Researcher: The target is a bacterial flavin reductase-like domain-containing protein: MDGEIQAARREVSQPQQMPQLPGSPKELEGVEQALLALSYGVHVIGSRSSDGTLNAMLADWVMQVSFKPRLIAVAIENDARTLRFIRETNAFTVNLLHEKDGPEIARKVVMPSEGSKVRGRSEEAAAKVIDKLAEIPYGLHKSGCPVLDKGLGWIACQAEQFFPAGDHTIVVGRCVEGERLRPGEMLIERDLGWEYGG

The starting nanobody, numbered sequentially like the target, is: QVQLVESGGGLVQAGGSLRLSCTASGRLSGRYMMAWFRQAPGKEREFLATVFGNPGDIYYMDSVKGRFTISRDKGKNTVYLQMDSLKPEDTAVYYCTAKSIFGQGTQYWGQGTQVTVSS

Predicted complex (target, then binder):
């Protein structure tokens, strides 16, 4: 009954660094092409800042990493707004996109921002990017994080650990609530047909 | 480490056409989209068009719909903007951008190419 402990966050020792890489351009190209062959589902990570600002981020690097307790891992770029919001509130949602509605939702979430100008705009200009949810039906989980109305399902998470991983941080969250909303299959990356560069 | 190079800008008379191109050099990691923006003097940078992977997966700003056409050459990491029926208000610096699709990732910008439409 008392097995649930809000453990103090511990900085896990940094991942062991690889030896200095000897690779030629051809060897590194082979790694890149092999990595591009990995298969991923398509998710939207919902988050909320301490000020109540909502955010949605399209994510492919999501996986379950434990059964007891149920834990999920999400790799998030170190400078991403979503990571900052999760650090502020320790809450996020994982919204699994549905094969039918998911492509349109993904397009709305991913639309390119106006970006920083040559002279940069203030935080107010950055808020326009956050308003991507205005065109996507959603509700709020009791954590305040957005849950998409139209998806395969959703999982509400409490962030428990943050692991540095190069230019990303792996956020490990405890799955505390969730729902499978409808039958069908999850949207996967291959079904989007978004093949740029690489 | 990604560099975007725009080309095809210049001076053109109203009603004329120009074709811009943007080529990405260096290594784009993961899946990226490419898009066009513009910035007129004294104004905010504004989105114009983007193309996702499949041919029917294109989005335009309303003011250029029907006049501008975005396309891509997958084999060359190149995106194009065909601009027809140009108006003096289309005068701006045109920027190409590339953005990783997943994880609010890095968005790269070209240095821009000037388009000037004379009346």
């Amino acid at each position: 009954m008392d097995g649930e402990i809000q453990a103090a966050r511990r900085e896990v020792s940094q991942p062991q660094q690889m030896p200095q890489l000897p690779g030629s351009p051809k060897e590194l190209e082979g790694v890149e092409q092999a990595l591009l062959a990995l298969s991923y589902g398509v998710h939207v990570i919902g988050s909320r800042s301490s000020d109540g600002t909502l955010n949605a981020m399209l994510a492919d690097w999501v996986m379950q990493v434990s059964f007891k307790p149920r834990l999920i891992a999400v790799a998030i770029e170190n400078d991403a707004r979503t990571l900052r919001f999760i650090r502020e509130t320790n809450a996020f949602t994982v919204n699994l996109l549905h094969e039918k509605d998911g492509p349109e939702i993904a397009r709305k979430v991913v639309m390119p921002s106006e970006g920083s100008k040559v002279r940069g705009r203030s935080e107010e200009a950055a808020a326009k990017v956050i308003d991507k949810l205005a065109e996507i039906p959603y509700g709020l989980h009791k954590s305040g994080c957005p849950v998409l109305d139209k998806g395969l399902g959703w999982i509400a998470c409490q962030a428990e650990q943050f692991f540095p991983a190069g230019d990303h941080t792996i956020v490990v969250g405890r799955c505390v609530e969730g729902e499978r909303l409808r039958p069908g299959e999850m949207l996967i990356e291959r079904d989007l047909g978004w093949e740029y560069g690489g | 480490q990604v560099q975007l190079v725009e080309s095809g800008g210049g001076l053109v008379q109203a009603g004329g056409s120009l074709r811009l191109s943007c080529t990405a050099s260096g290594r784009l990691s993961g899946r990226y989209m490419m898009a066009w923006f513009r910035q007129a003097p004294g104004k905010e940078r504004e989105f114009l068009a983007t193309v996702f992977g499949n041919p029917g997966d294109i989005y335009y700003m309303d003011s250029v719909k029907g006049r501008f056409t975005i396309s891509r050459d997958k084999g060359k990491n190149t995106v194009y903007l065909q601009m027809d029926s140009l108006k003096p208000e289309d005068t701006a610096v045109y920027y190409c951008t590339a953005k990783s699709i997943f994880g609010q990732g890095t968005q790269y910008w070209g240095q821009g190419t000037q388009v000037t439409v004379s009346s």

Modeller: All structures and effects on binding here are computed predictions, not measurements.

Researcher: Good or bad for binding: F52I+G103N in the nanobody?

Modeller: Good, as predicted, and this becomes the template. In CDR3, N103 keeps glycine's backbone hydrogen bond to target L58 and adds bonds to D60 and E77. In CDR2, the smaller I52 retains target V110 and W194 but leaves R107 and M111. Either substitution could be responsible.

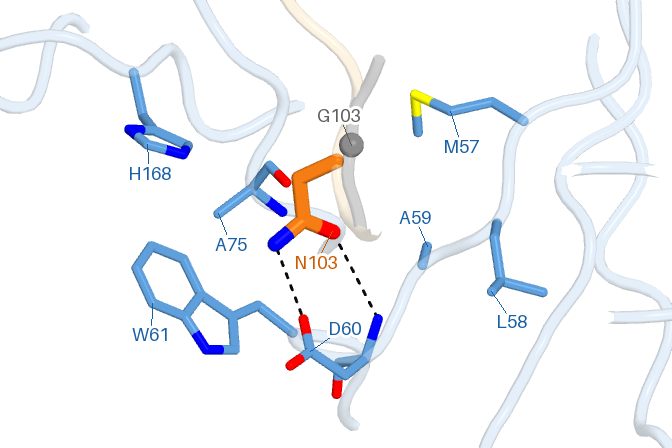
G103N beside target L58, D60 and W61, with the old residue gray, the new orange and the target blue. These views use one predicted model apiece and draw its polar contacts as dashes; a bond that most other predictions lack is treated as absent in the text.

Researcher: Judge the K99W+I101W variant: does binding drop?

Modeller: Yes, predicted binding drops. These CDR3 tryptophans keep contact with target V110 and W194, but lysine's bond to the target's M111 backbone disappears. Binder M33 and A35 also leave target P112, perhaps through crowding.

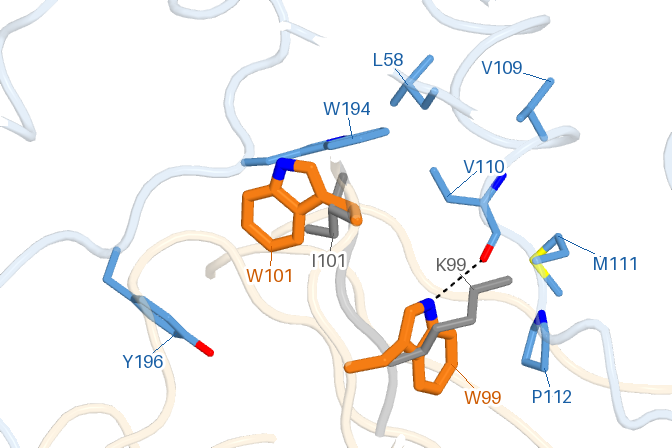
K99W+I101W near target V110, P112 and W194.

Researcher: Would R27Y+F102S lose grip on the target?

Modeller: Yes, its modelled grip loosens. CDR1 loses R27's salt bridge to target E32. In CDR3, serine hydrogen-bonds to the target's L58 and D60 backbone, but probably cannot replace the ring that covers them.

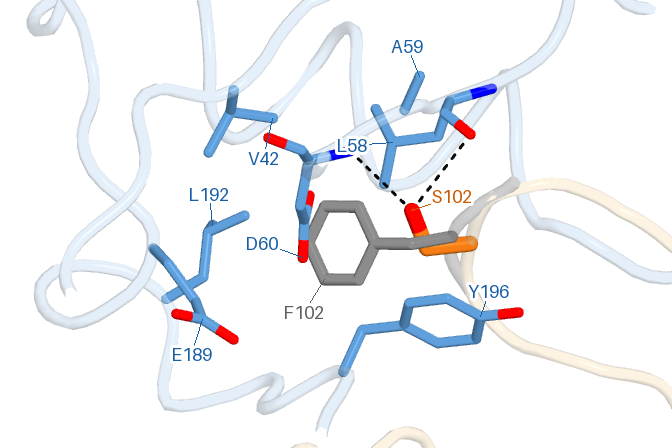
F102S near target L58, D60 and Y196.

Researcher: Is G30E+I52F good or bad for binding?

Modeller: Bad, by prediction. F52 regains target M111, but E30 in CDR1 puts a negative charge near target E32, which may repel it.

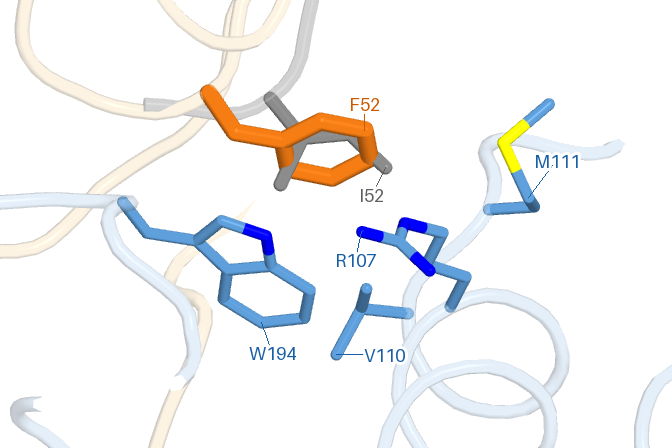
I52F near target V110, M111 and W194.

Researcher: Does binding drop with A35Y+F102H?

Modeller: Yes, it is predicted to drop. Y35 in CDR1 bonds to the target's V110 backbone, and H102 to target D60. However, the pose shifts and binder M33 and F37 lose target P112, so the new bonds may cost nonpolar packing.

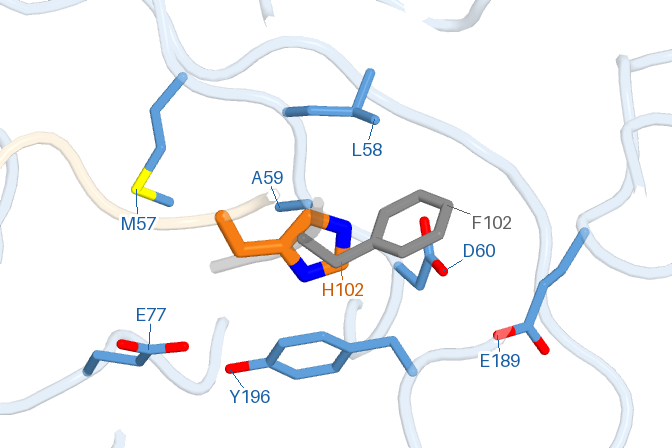
F102H near target L58, D60 and Y196.

Researcher: Would Q104D loosen the grip?

Modeller: No, the predicted grip tightens, making this the template. Glutamine at this CDR3 position merely rests against target M57. Aspartate keeps that contact and hydrogen-bonds to target N55, T82 and the backbone of R81 and T82. Its short carboxylate seems well placed to accept these bonds.

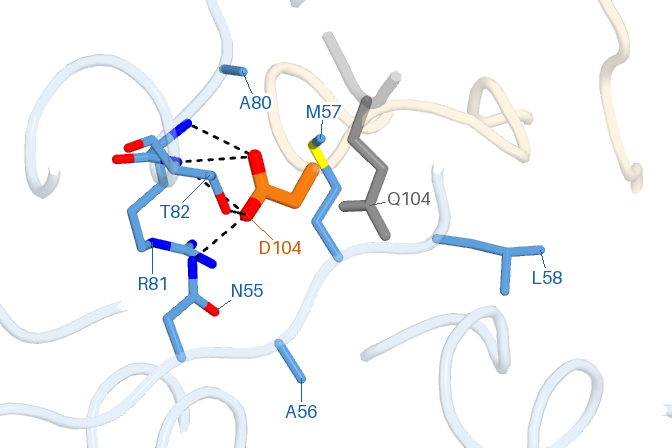
Q104D near target N55, R81 and T82.

Researcher: Good or bad: G30D+F102Y?

Modeller: Neither, in the prediction, so the template stays. D30 bonds to the target's G197 backbone, as glycine does. Y102 preserves the ring's packing and adds hydrogen bonds to target E189 and Y196, which may only repay the cost of shedding water.

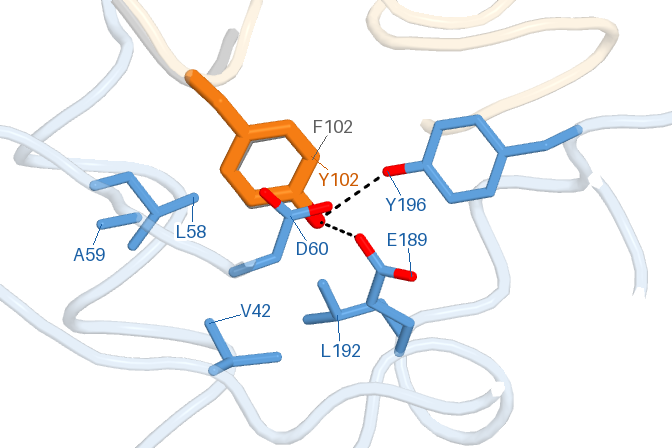
F102Y near target D60, E189 and Y196.

Researcher: Judge R31H: does binding drop?

Modeller: No, predicted binding holds steady, and the template keeps R31. Histidine in CDR1 trades a salt bridge with target D60 for hydrogen bonds to E189 and the W194 backbone, apparently an even exchange.

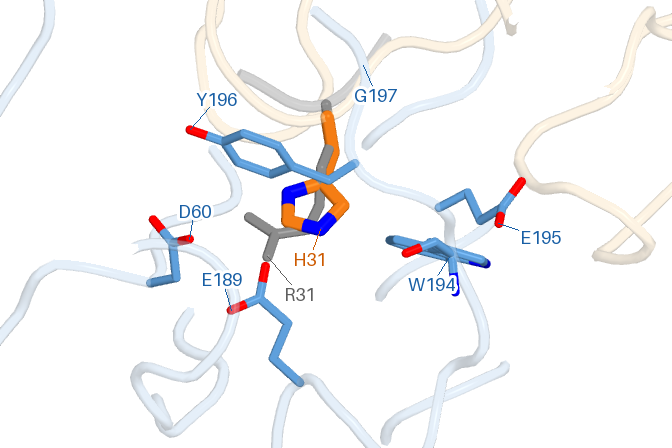
R31H near target D60, E189 and W194.

Researcher: Would I52F+D104Q lose grip?

Modeller: Yes, its grip is expected to loosen. F52 touches more of the target, but Q104 abandons the network around target N55, R81 and T82 for a bond to E77. That is the likely cost, given the result of Q104D alone.

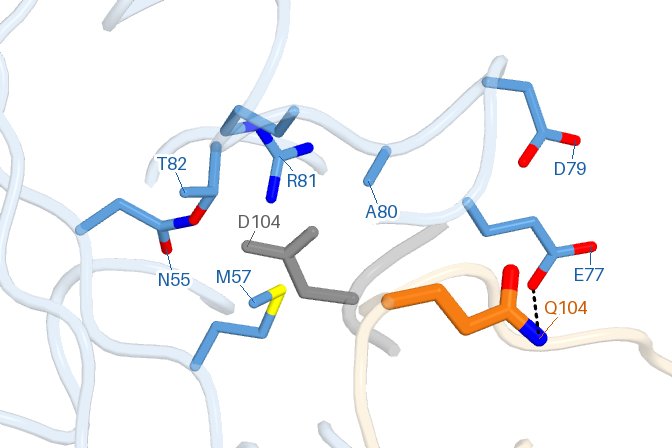
D104Q near target N55, E77 and T82.

Researcher: Good or bad for binding: D57G+N103L?

Modeller: Bad, with a large predicted loss. Glycine in CDR2 gives up the hydrogen bond and packing with target W194. L103 still touches target E77, but its nonpolar side chain cannot reproduce the bonds that asparagine now makes to target E77 and D79.

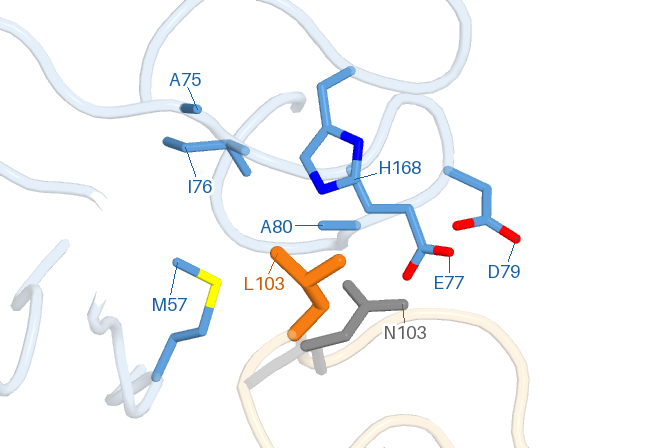
N103L near target E77 and D79.

Researcher: Does binding fall with F102L+N103Q?

Modeller: Yes, predicted binding falls steeply. Of the ring's target contacts, leucine keeps only L58. Q103, although still an amide, loses the bonds to target E77 and D79, suggesting that length matters alongside polarity.

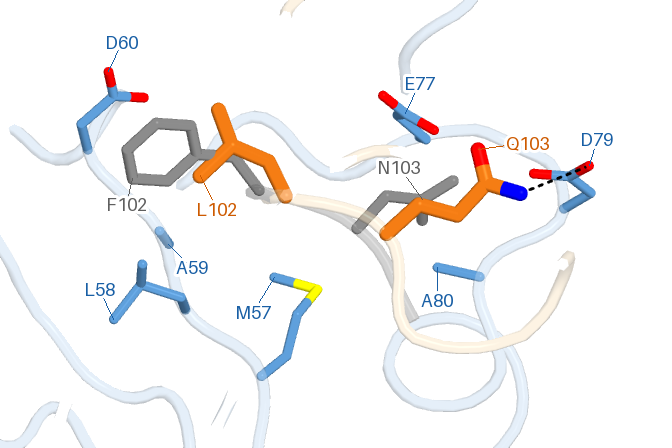
F102L+N103Q near target L58, E77 and D79.

Researcher: Would G30S+T97I lose grip?

Modeller: No, its modelled grip tightens, and it becomes the template. S30 swaps a backbone bond with target G197 for a hydrogen bond to E195. At the base of CDR3, nonpolar I97 settles against target P112, which threonine only grazes. Either or both may help.

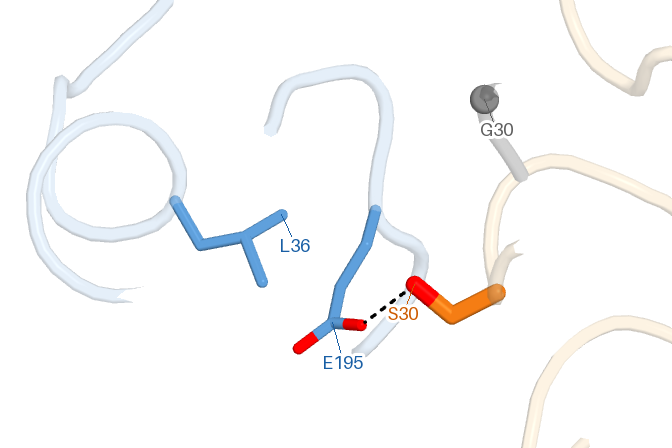
G30S near target L36 and E195, with the old binder laid onto the new pose.

Researcher: Is Y59K+Y108D good or bad?

Modeller: Bad, according to the prediction. K59 in CDR2 keeps target M111 and bonds to the P112 backbone, while binder position 108 has no stable contact either way. The pose shifts, pulling binder F37 off target S113 and E114, and binder I97 off target P112, which may explain the loss.

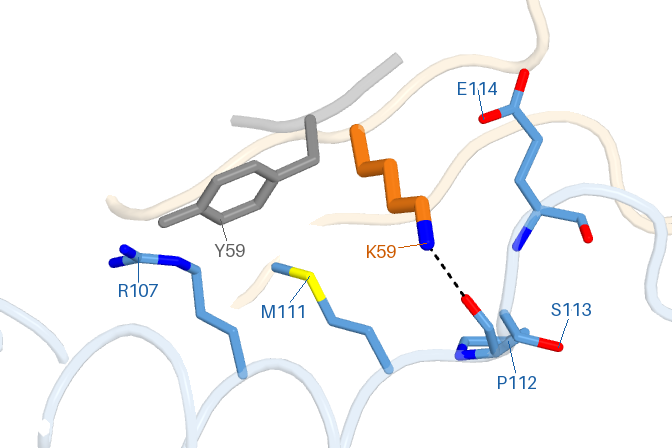
Y59K near target M111 and P112.

Researcher: Judge F102Y+G105S: does binding drop?

Modeller: Yes, computed binding drops. Y102 adds a bond to target E189, and S105 bonds to the target's D79 and R81 backbone. Their CDR3 neighbours S100 and T106 lose bonds to target E77 and D79, respectively. These mixed changes don't clearly explain the result.

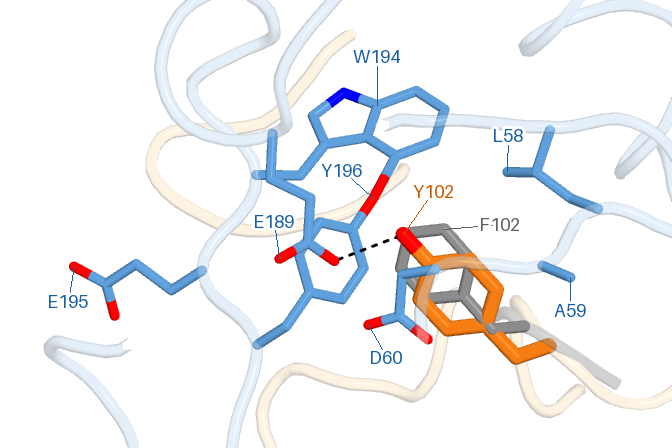
F102Y near target L58, E189 and Y196.

Researcher: Would Y59Q+D104W loosen the grip?

Modeller: Yes, the predicted grip weakens. Q59 only brushes target M111, where tyrosine lies snugly. W104 finds a nonpolar patch at target M57, L58, V109 and V110, but forfeits aspartate's hydrogen bonds.

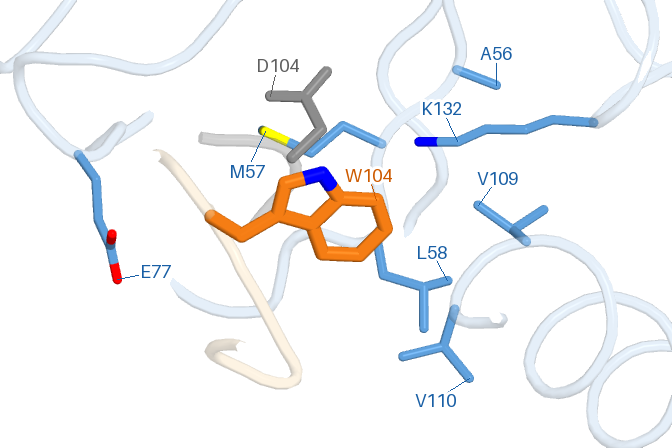
D104W near target M57, L58 and V110, with the old binder laid onto the new pose.

Researcher: Good or bad for binding: I58T+D104Q?

Modeller: Bad, as modelled. Position 58 in CDR2 makes no lasting contact before or after. Q104 retains only target M57, and neighbouring N103 loses its bonds to target E77 and D79, again pointing to the missing aspartate.

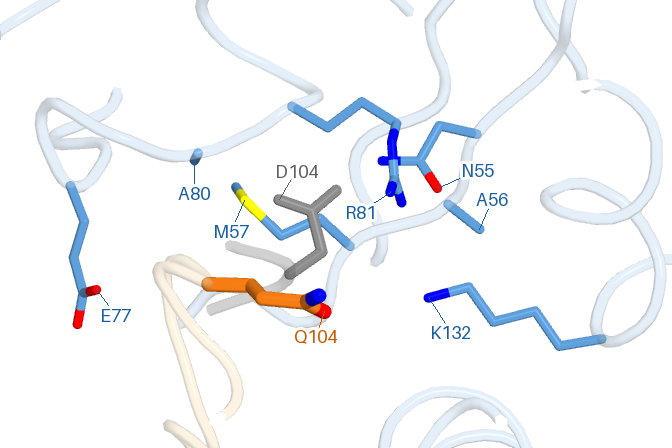
D104Q near target N55, M57 and R81.

Researcher: Which design is best overall?

Modeller: The template carrying G30S+F52I+T97I+G103N+Q104D, predicted to bind far better than the start, with a confidently modelled interface: QVQLVESGGGLVQAGGSLRLSCTASGRLSSRYMMAWFRQAPGKEREFLATVIGNPGDIYYMDSVKGRFTISRDKGKNTVYLQMDSLKPEDTAVYYCIAKSIFNDGTQYWGQGTQVTVSS

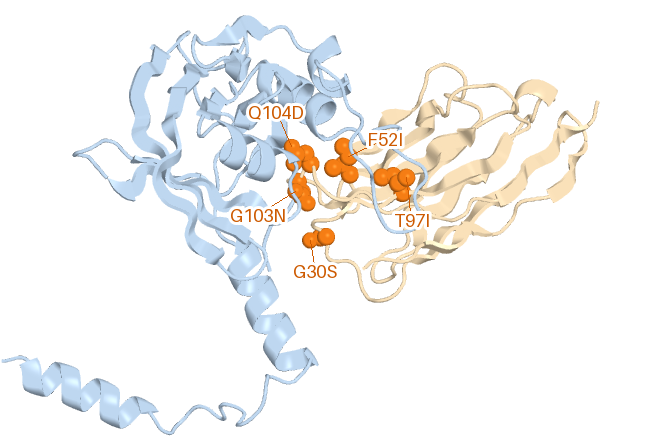
The final complex, with the target pale blue, the binder pale orange and side chains that differ from the start as orange spheres.

Researcher: What does this target want from a binder?

Modeller: The predictions favor a CDR3 with a ring followed by short polar side chains: F102 over target L58, A59 and D60, N103 bonding to target E77 and D79, and D104 engaging target N55, R81 and T82. Only aspartate's benefit is shown in isolation.

They also favor nonpolar contacts alongside, with binder F37, F47 and I97 on target P112, binder Y59 on target M111, and binder I52 and I101 on target W194. In CDR1, small, polar S30 reaches target E195.

They argue against glutamine or tryptophan at binder position 104. Less certainly, because the substitutions come in pairs, they disfavor leucine or glutamine at 103, serine, histidine or leucine at 102, tryptophans at 99 and 101, and glutamate at 30. Extra hydrogen bonds bring no dependable predicted gain, especially when existing contacts are displaced.